The target is a DUF4411 family protein from Stomatobaculum, and the sequence used may represent one domain of it. The binder, a nanobody (VHH), sits on a mostly helical site where aromatic and aliphatic side chains lie among polar and acidic ones.

Target sequence: MKREIFLIDTNAFISPYRTYYPFDLAPSFWGFLEQSMATGDIVLLDVVYDEVTKGDDDLSQWLSGVAPQCLKRGQADILAVYKQILNDIQQAKTHTGQPLYNAKALNEWAQNDIADPWLVATAKARDYTLVSFESPSGALGASTLGRVKIPDEAKKFGVKCCNLFEMMRALQFQFK

Starting nanobody sequence: EVQLVESGGGLVQAGGSLRLSCVASGIPVNLRAMAWYRQPPGNERDWVATIGPFSIDYADSVKGRFTVSRDNAKNTLYLQMNSLEPEDTATYYCWDNKSQIWGQGTLVTVSS

Backbone model:
Amino acid sequence: MKREIFLIDTNAFISPYRTYYPFDLAPSFWGFLEQSMATGDIVLLDVVYDEVTKGDDDLSQWLSGVAPQCLKRGQADILAVYKQILNDIQQAKTHTGQPLYNAKALNEWAQNDIADPWLVATAKARDYTLVSFESPSGALGASTLGRVKIPDEAKKFGVKCCNLFEMMRALQFQFK
Amino acid sequence: EVQLVESGGGLVQAGGSLRLSCVASGIPVNLRAMAWYRQPPGNERDWVATIGPFSIDYADSVKGRFTVSRDNAKNTLYLQMNSLEPEDTATYYCWDNKSQIWGQGTLVTVSS
């Protein structure tokens, strides 16, 4: 029987912390993350851990104290897909045959310590559902873009995406 | 240097209670995911309970009988064990998730 495992991006920590679910008002959300990471229902990629913990705030202290051993991104299956993703965005074209992504977009995703392409690669290689806060491009291919978006590449590689609330419902979280 | 020191084990009659302590140095217990494990004689180490800053979980076999807590002022993790059964006989270990350090263990023996 196949269990759904979620791979979370950096914003699954930062956005709730800064906006809706501060530690003092919504401790049960953070307890849910602690428990779900401990059971392996939520997987934490090493590059995401590094991004969140390089800060010097309560969020970074919390994650550094509770995170399980992170998944390492440099494994052979993940690296193979990562290379395919970087090649795909370099070769992608608009409907009229122009490059889909400009140099700024390509340079951003080519950095080894930027999580987004690694998240798509990991989710593909390990059959995880990727939790993303980004919206897909509205008319992908209509013009050259200055940013690559996780949902656009996830779709090309057959990676299922969901938002934070969809993950919370799937893992049967309720406040209180 | 991270160090975890368990104490409070001993011999107790079935139905009795014990409180185990795990004194930590080099880590702030209130900011960590920490756990109790136990190793029955001749068996593998079994998970008992986990406490994090925002969550507490128990193994089904101890739920309702054992309570994990901590005292931040003493930097100490506790395991209150009530309604002890002979099957609870084991060496009990404290564990810190971040450091992956185990304590030396404290032996609990429950006689019938």

All structures and binding effects described here are computed, not measured. Residues are numbered sequentially along each chain, not by an antibody scheme. In the starting design, the binder's CDR2 lies against target residues including Trp30, Glu34, Gln35 and Trp62, while CDR1 and CDR3 meet the stretch from Ser64 to Ala67.

The first design carries G52L/F54T/D57T in CDR2. Binder Gly52 only grazes target Glu34, and Asp57 packs against and hydrogen-bonds to target Gln35. Binder Phe54 sits among target Phe23, Pro27, Trp30, Glu34 and Trp62, with its backbone bonded to Glu34. Together, the substitutions are predicted to weaken binding greatly. No reliable pose emerges, so the starting design is kept. Loss of the aromatic ring and crowding at position 52 are plausible causes, but their effects cannot be separated.

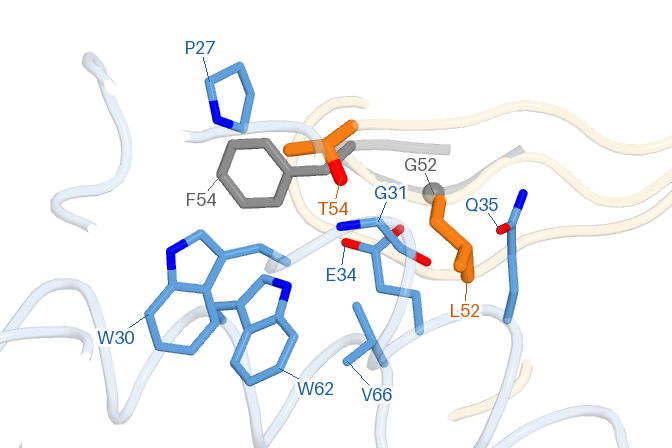
F54T and G52L laid onto the earlier pose, with old side chains in gray, new ones in orange, and target residues including Trp30, Glu34 and Trp62 in blue. Dashes in these pictures mark polar contacts in a single prediction; the discussion ignores those that don't recur across predictions.

P53R replaces a CDR2 proline that rests on target Trp62 and Val66. Following this substitution, the complex shows improved predicted binding. Arg53 packs against target Phe23 and Trp62, bonds to Glu34 through its backbone, and forms a salt bridge with Asp58. Arginine probably suits the position because its long chain can run along the aromatic rings to reach an acid, and because it has the backbone NH that proline lacks. P53R is carried forward as the best design so far.

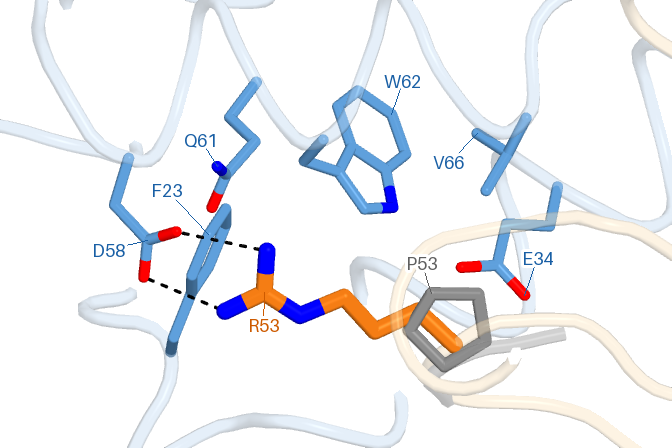
P53R with target Phe23, Glu34, Asp58, Trp62 and Val66.

L31K changes a CDR1 leucine that lies against target Gln61. Carrying it, the modelled complex appears about as stable as the best design so far. Lys31 keeps the Gln61 contact and adds a salt bridge to target Asp58. That acid already pairs with binder Arg53, so a second positive partner may add little. The substitution is not retained.

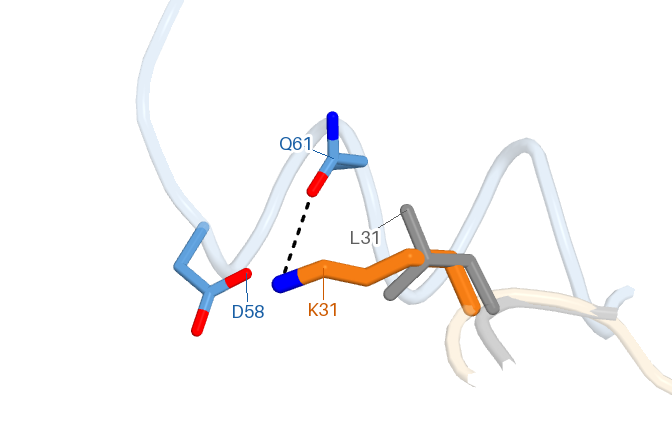
L31K with target Asp58 and Gln61.

R53Y exchanges the arginine that contacts target Phe23, Glu34, Asp58 and Trp62 for an aromatic residue. One would expect this variant to bind far more weakly than the best design so far. Tyr53 keeps the Glu34 backbone bond and Trp62 packing, but loses Phe23 and the salt bridge. Elsewhere, binder Arg32 leaves target Gly65, while binder Lys98 gains a bond to the backbone of target Ser64. A neutral ring apparently cannot replace arginine's reach and charge, and Arg53 stays.

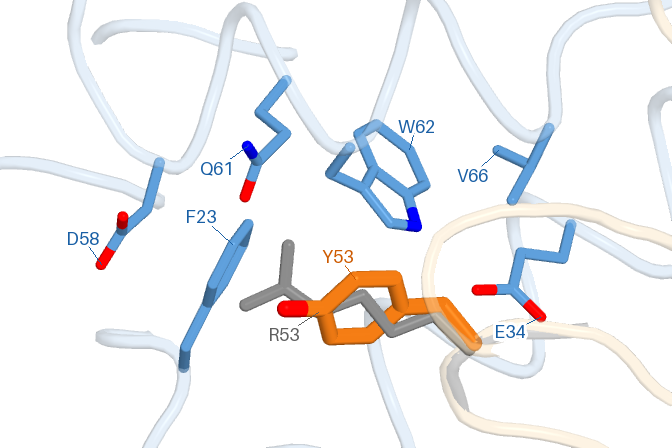
R53Y with target Phe23, Glu34, Asp58 and Trp62.

F54W enlarges the CDR2 ring held among target Phe23, Pro27, Trp30, Glu34 and Trp62. Predicted binding under this substitution is impaired, and Phe54 is kept. Trp54 preserves most contacts but no longer packs against Glu34, and binder Arg53 loses its salt bridge to target Asp58. The pocket seems to admit the larger ring only at a cost to the neighboring residue.

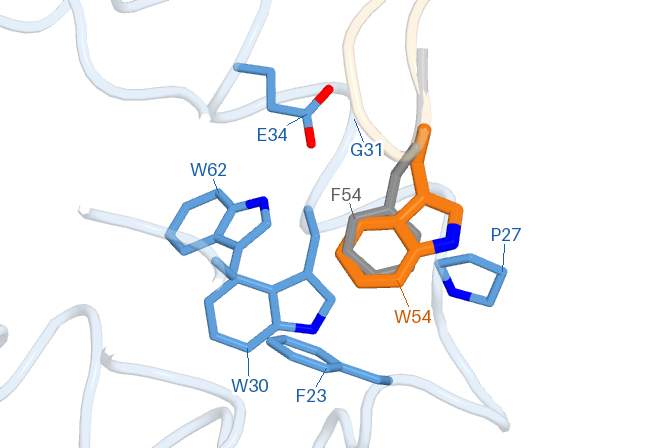
F54W with target Phe23, Pro27, Trp30, Glu34 and Trp62.

F54P replaces the same phenylalanine, whose backbone also bonds to target Glu34. When it is introduced into the best design so far, computed binding declines sharply, and it is set aside. The binder cannot be placed with confidence, probably because proline removes both the aromatic ring and the backbone hydrogen-bond donor.

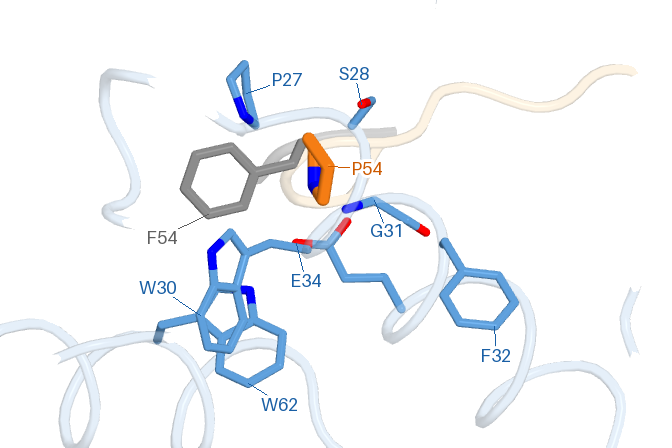
F54P laid onto the earlier pose, with target Pro27, Trp30, Glu34 and Trp62.

I56V/D57S/K98V spans CDR2 and CDR3. Binder Ile56 brushes target Gln35, while Asp57 and Lys98 pack against and hydrogen-bond to target Gln35 and Ser64, respectively. This combination is predicted to weaken binding and is dropped. Val56 gains a backbone bond to Gln35, but Ser57 hardly reaches that residue, and Val98 rests on target Gly65 instead of Ser64. The shorter side chains may give up more than they recover, although no single substitution can be blamed.

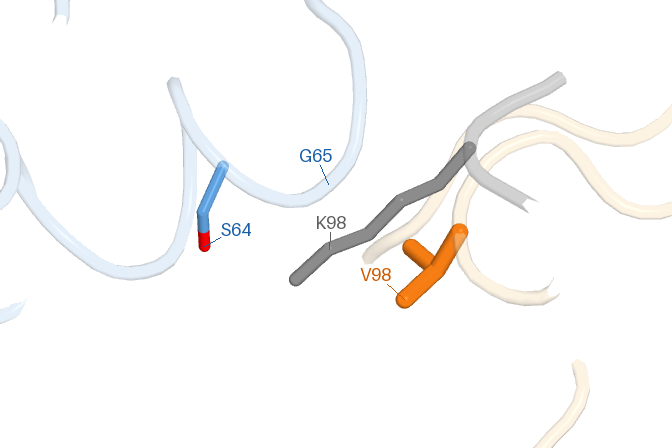
K98V with target Ser64 and Gly65.

L31S puts a small polar residue in place of the CDR1 leucine touching target Gln61. Following L31S, the complex shows impaired predicted binding, so leucine remains. Ser31 makes only glancing contact with target Gln61 and Gly65. Since lysine is tolerated here, side-chain length seems to matter more than charge in this design.

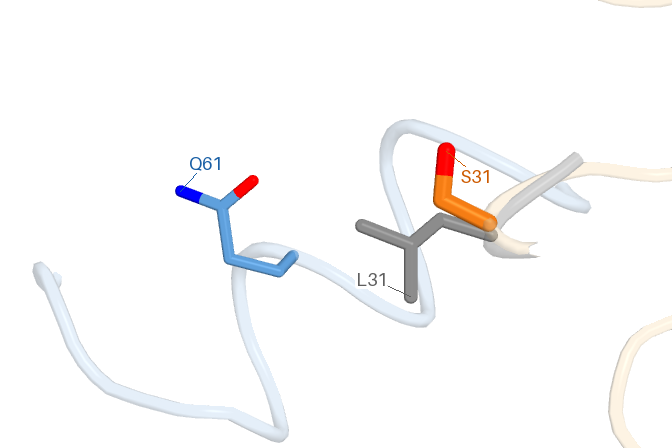
L31S with target Gln61.

L31P/S55R/I56Y alters CDR1 and CDR2. Binder Leu31 touches target Gln61, and Ile56 skims target Gln35. Binder Ser55 fits against target Gly31 and Gln35 and bonds to Glu34 through both backbone and side chain. Carrying these substitutions, the modelled complex appears far less stable than the best design so far. Pro31 meets target Trp62, Arg55 packs against Glu34 and bonds to Gln35, and Tyr56 finds no lasting partner. Binder Lys98 gains contact with target Ala67, but Arg53 and Phe54 lose their backbone bonds to Glu34, and Phe54 also stops packing against it. Disruption around Glu34 is a likely cause, and the set is discarded.

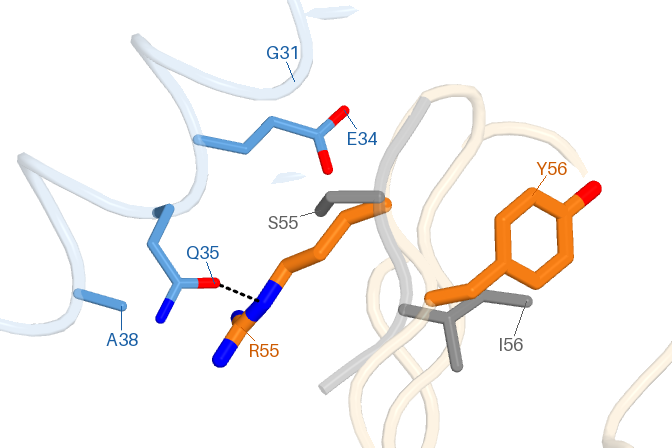
S55R and I56Y with target Gly31, Glu34, Gln35 and Ala38.

S55Q changes only the serine that bonds to target Glu34 beside Gly31 and Gln35. One would expect this variant to bind more weakly than the best design so far, and it is not kept. Gln55 touches the same residues but makes no hydrogen bond to Glu34, and binder Asp57 loses its packing against Gln35. The longer amide is probably unable to reproduce serine's close bonding geometry.

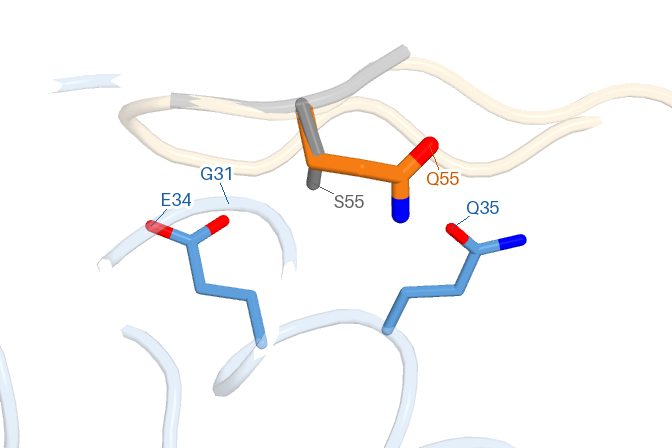
S55Q with target Gly31, Glu34 and Gln35.

S55T adds a methyl group to that serine, next to target Gly31, Glu34 and Gln35. Computed binding under S55T is severely impaired. Thr55 packs against Gly31 and Glu34 and keeps the side-chain bond to Glu34, but the backbone bond disappears, and neither it nor binder Asp57 packs against Gln35. A branch so near the backbone may push the loop out of position. Ser55 stays.

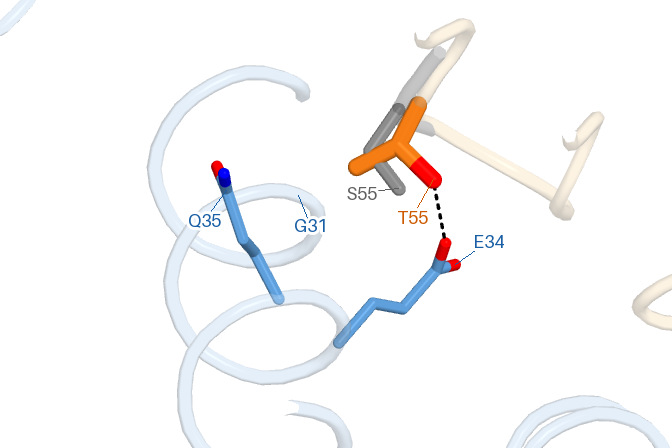
S55T with target Gly31, Glu34 and Gln35.

R32S/F54N/I56L replaces binder Arg32, which lies on target Gly65, along with Phe54 in the aromatic pocket and Ile56 at the edge of target Gln35. When these substitutions enter the best design so far, predicted binding declines steeply, and none is retained. No dependable pose is found. Placing a small polar residue in the pocket is a plausible cause, though this design does not isolate it.

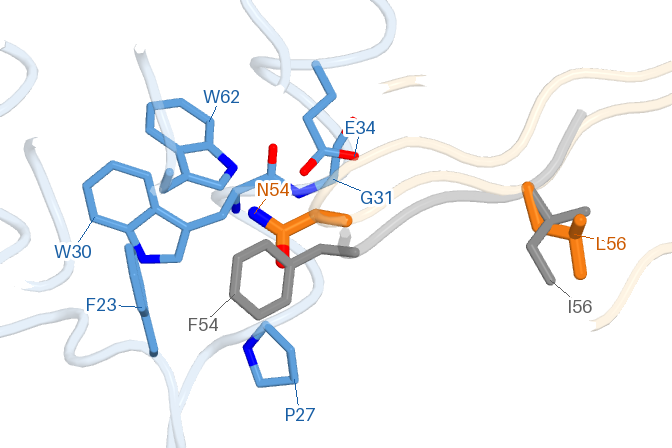
F54N and I56L laid onto the earlier pose, with target Phe23, Trp30, Glu34 and Trp62.

F54V puts a small hydrophobic side chain in place of the ring touching target Phe23, Pro27, Trp30 and Trp62. It is predicted to weaken binding greatly and is rejected. The complex has no well-defined pose, which suggests that valine is too short to fill the pocket.

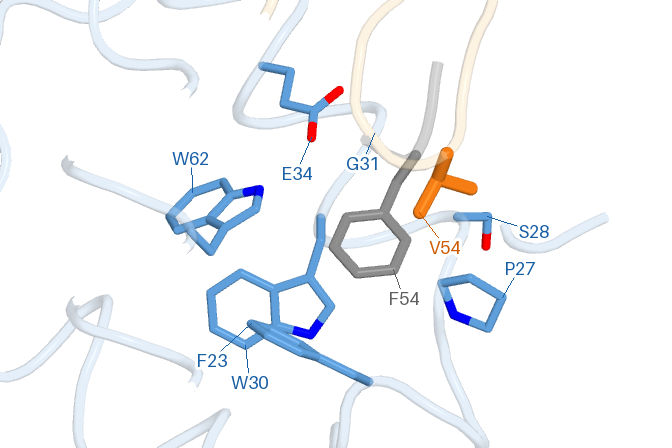
F54V laid onto the earlier pose, with target Phe23, Pro27, Trp30 and Trp62.

L31Q/R53S/F54Y changes the binder's leucine on target Gln61, its arginine paired with target Asp58, and its pocket phenylalanine. Following these substitutions, the complex shows greatly impaired predicted binding, and they are dropped. Gln31 scarcely meets the target and Ser53 keeps only its backbone bond to Glu34, whereas Tyr54 reproduces the phenylalanine's contacts. Binder Asn97 shifts a bond from the backbone of target Val66 to that of Gly65, which binder Lys98 now touches. The contacts point toward the loss of Arg53, but a cost from the other substitutions cannot be excluded.

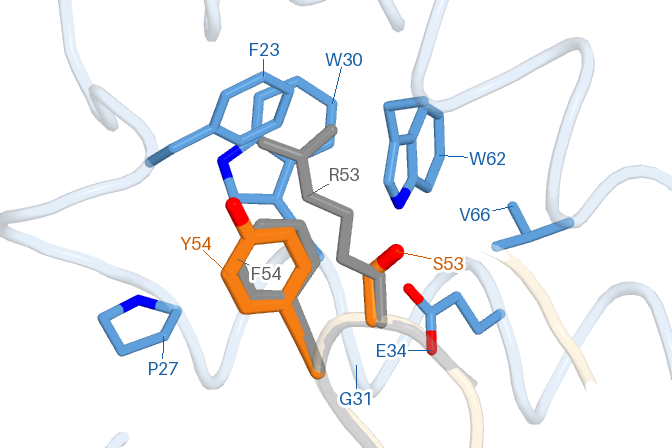
F54Y and R53S with target Phe23, Trp30, Glu34 and Trp62.

F54I tries a branched aliphatic residue where phenylalanine meets target Phe23, Pro27, Trp30 and Trp62. Carrying F54I, the modelled complex appears far less stable than the best design so far, which stands. No trustworthy pose results, so hydrophobic character alone seems insufficient here.

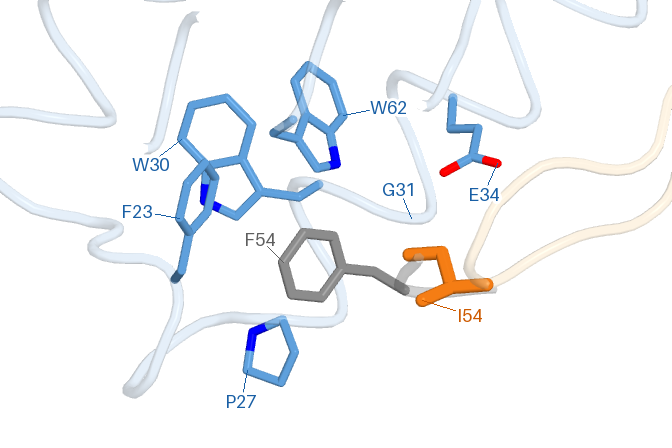
F54I with target Phe23, Pro27, Trp30 and Trp62.

F54L replaces the same pocket-filling ring with leucine, which branches farther from the backbone. One would expect this variant to bind far more weakly than the best design so far, and Phe54 is again kept. The binder's placement is uncertain. Taken with valine and isoleucine, this suggests that the pocket favors a flat aromatic surface.

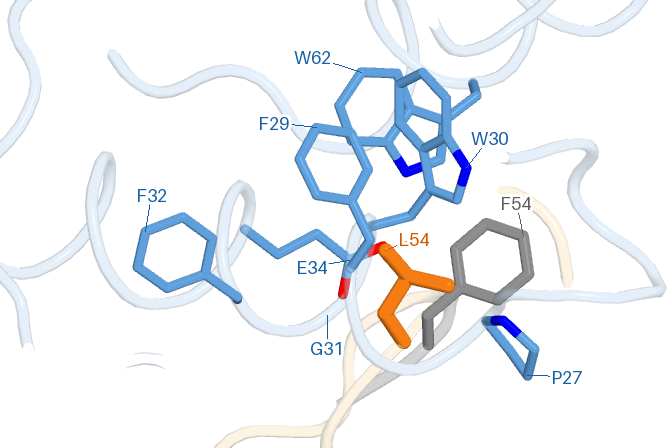
F54L laid onto the earlier pose, with target Pro27, Trp30, Glu34 and Trp62.

A33L/D57A/N97F makes a substitution in each CDR. Binder Ala33 touches target Val66 and shares a backbone-to-backbone bond with Gly65. Binder Asp57 bonds to and packs against target Gln35, and Asn97 bonds to the backbone of target Val66 and Ala67. Predicted binding under this combination is improved. Leu33 packs against target Glu34, Ala38 and Val66, and Ala57 still touches Gln35. Phe97 rests on target Ala38 and Pro68 and makes a backbone-to-backbone bond with Gln69. Binder Thr50 and Ser55 gain bonds to Gln35, while Leu31 loses its packing on target Gln61. Broader nonpolar contact plausibly outweighs the hydrogen bonds given up, but the credit belongs to the set. All three are carried forward with P53R.

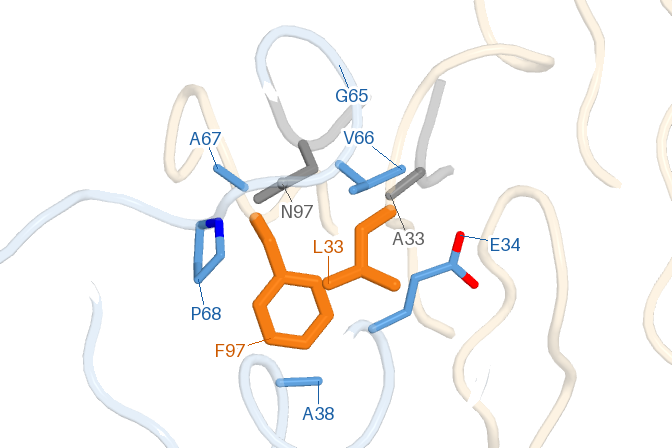
A33L and N97F with target Glu34, Ala38, Val66 and Pro68.

L31T/F54E/F97Y starts from this new design, in which binder Leu31 only brushes target Gly65 and Val66, Phe54 fills the pocket, and Phe97 contacts target Ala38, Pro68 and Gln69. When these substitutions are introduced, computed binding declines sharply, and they are not retained. The binder adopts a different pose. The Thr31 backbone bonds to target Gln61, and Tyr97 moves onto target Trp62 and Gly65. Glu54 bonds to target Tyr17 and, through its backbone, to Asp58, bringing like charges close together. Losing the ring and adding this repulsion probably contribute, although the individual effects are unresolved.

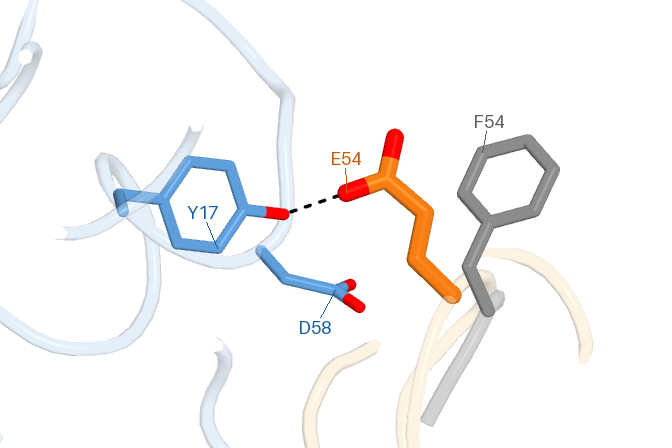
F54E with target Tyr17 and Asp58, showing the old binder laid onto the new pose.

The best design overall carries A33L/P53R/D57A/N97F. It is predicted to bind far better than the starting nanobody, and its interface is modelled with confidence.

Final nanobody sequence: EVQLVESGGGLVQAGGSLRLSCVASGIPVNLRLMAWYRQPPGNERDWVATIGRFSIAYADSVKGRFTVSRDNAKNTLYLQMNSLEPEDTATYYCWDFKSQIWGQGTLVTVSS

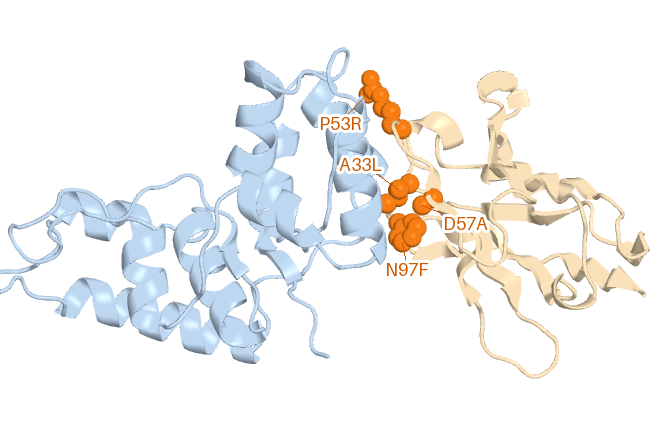
The whole final complex, with the target in pale blue, the binder in pale orange, and side chains that differ from the start as orange spheres.

The predictions favor a binder anchored by CDR2 positions 53 to 55. Arginine at 53 lies along target Phe23 and Trp62 and reaches Asp58. Phenylalanine at 54 fills the pocket formed by target Phe23, Pro27, Trp30 and Trp62. Serine at 55 supplies a small, unbranched hydroxyl side chain that joins the backbone of all three residues in bonding to target Glu34. Around this core, the predictions favor Leu33, Ala57 and Phe97 as a group, extending nonpolar contact over target Ala38, Val66 and Pro68. They disfavor aliphatic residues, proline or a larger ring at 54, tyrosine in place of Arg53, and longer or branched side chains at 55. Polar or acidic replacements at 54, tried only in combinations, also fare poorly. At position 31, shortening the side chain to serine costs predicted binding where it packs against target Gln61, and an extra salt bridge brings no clear gain.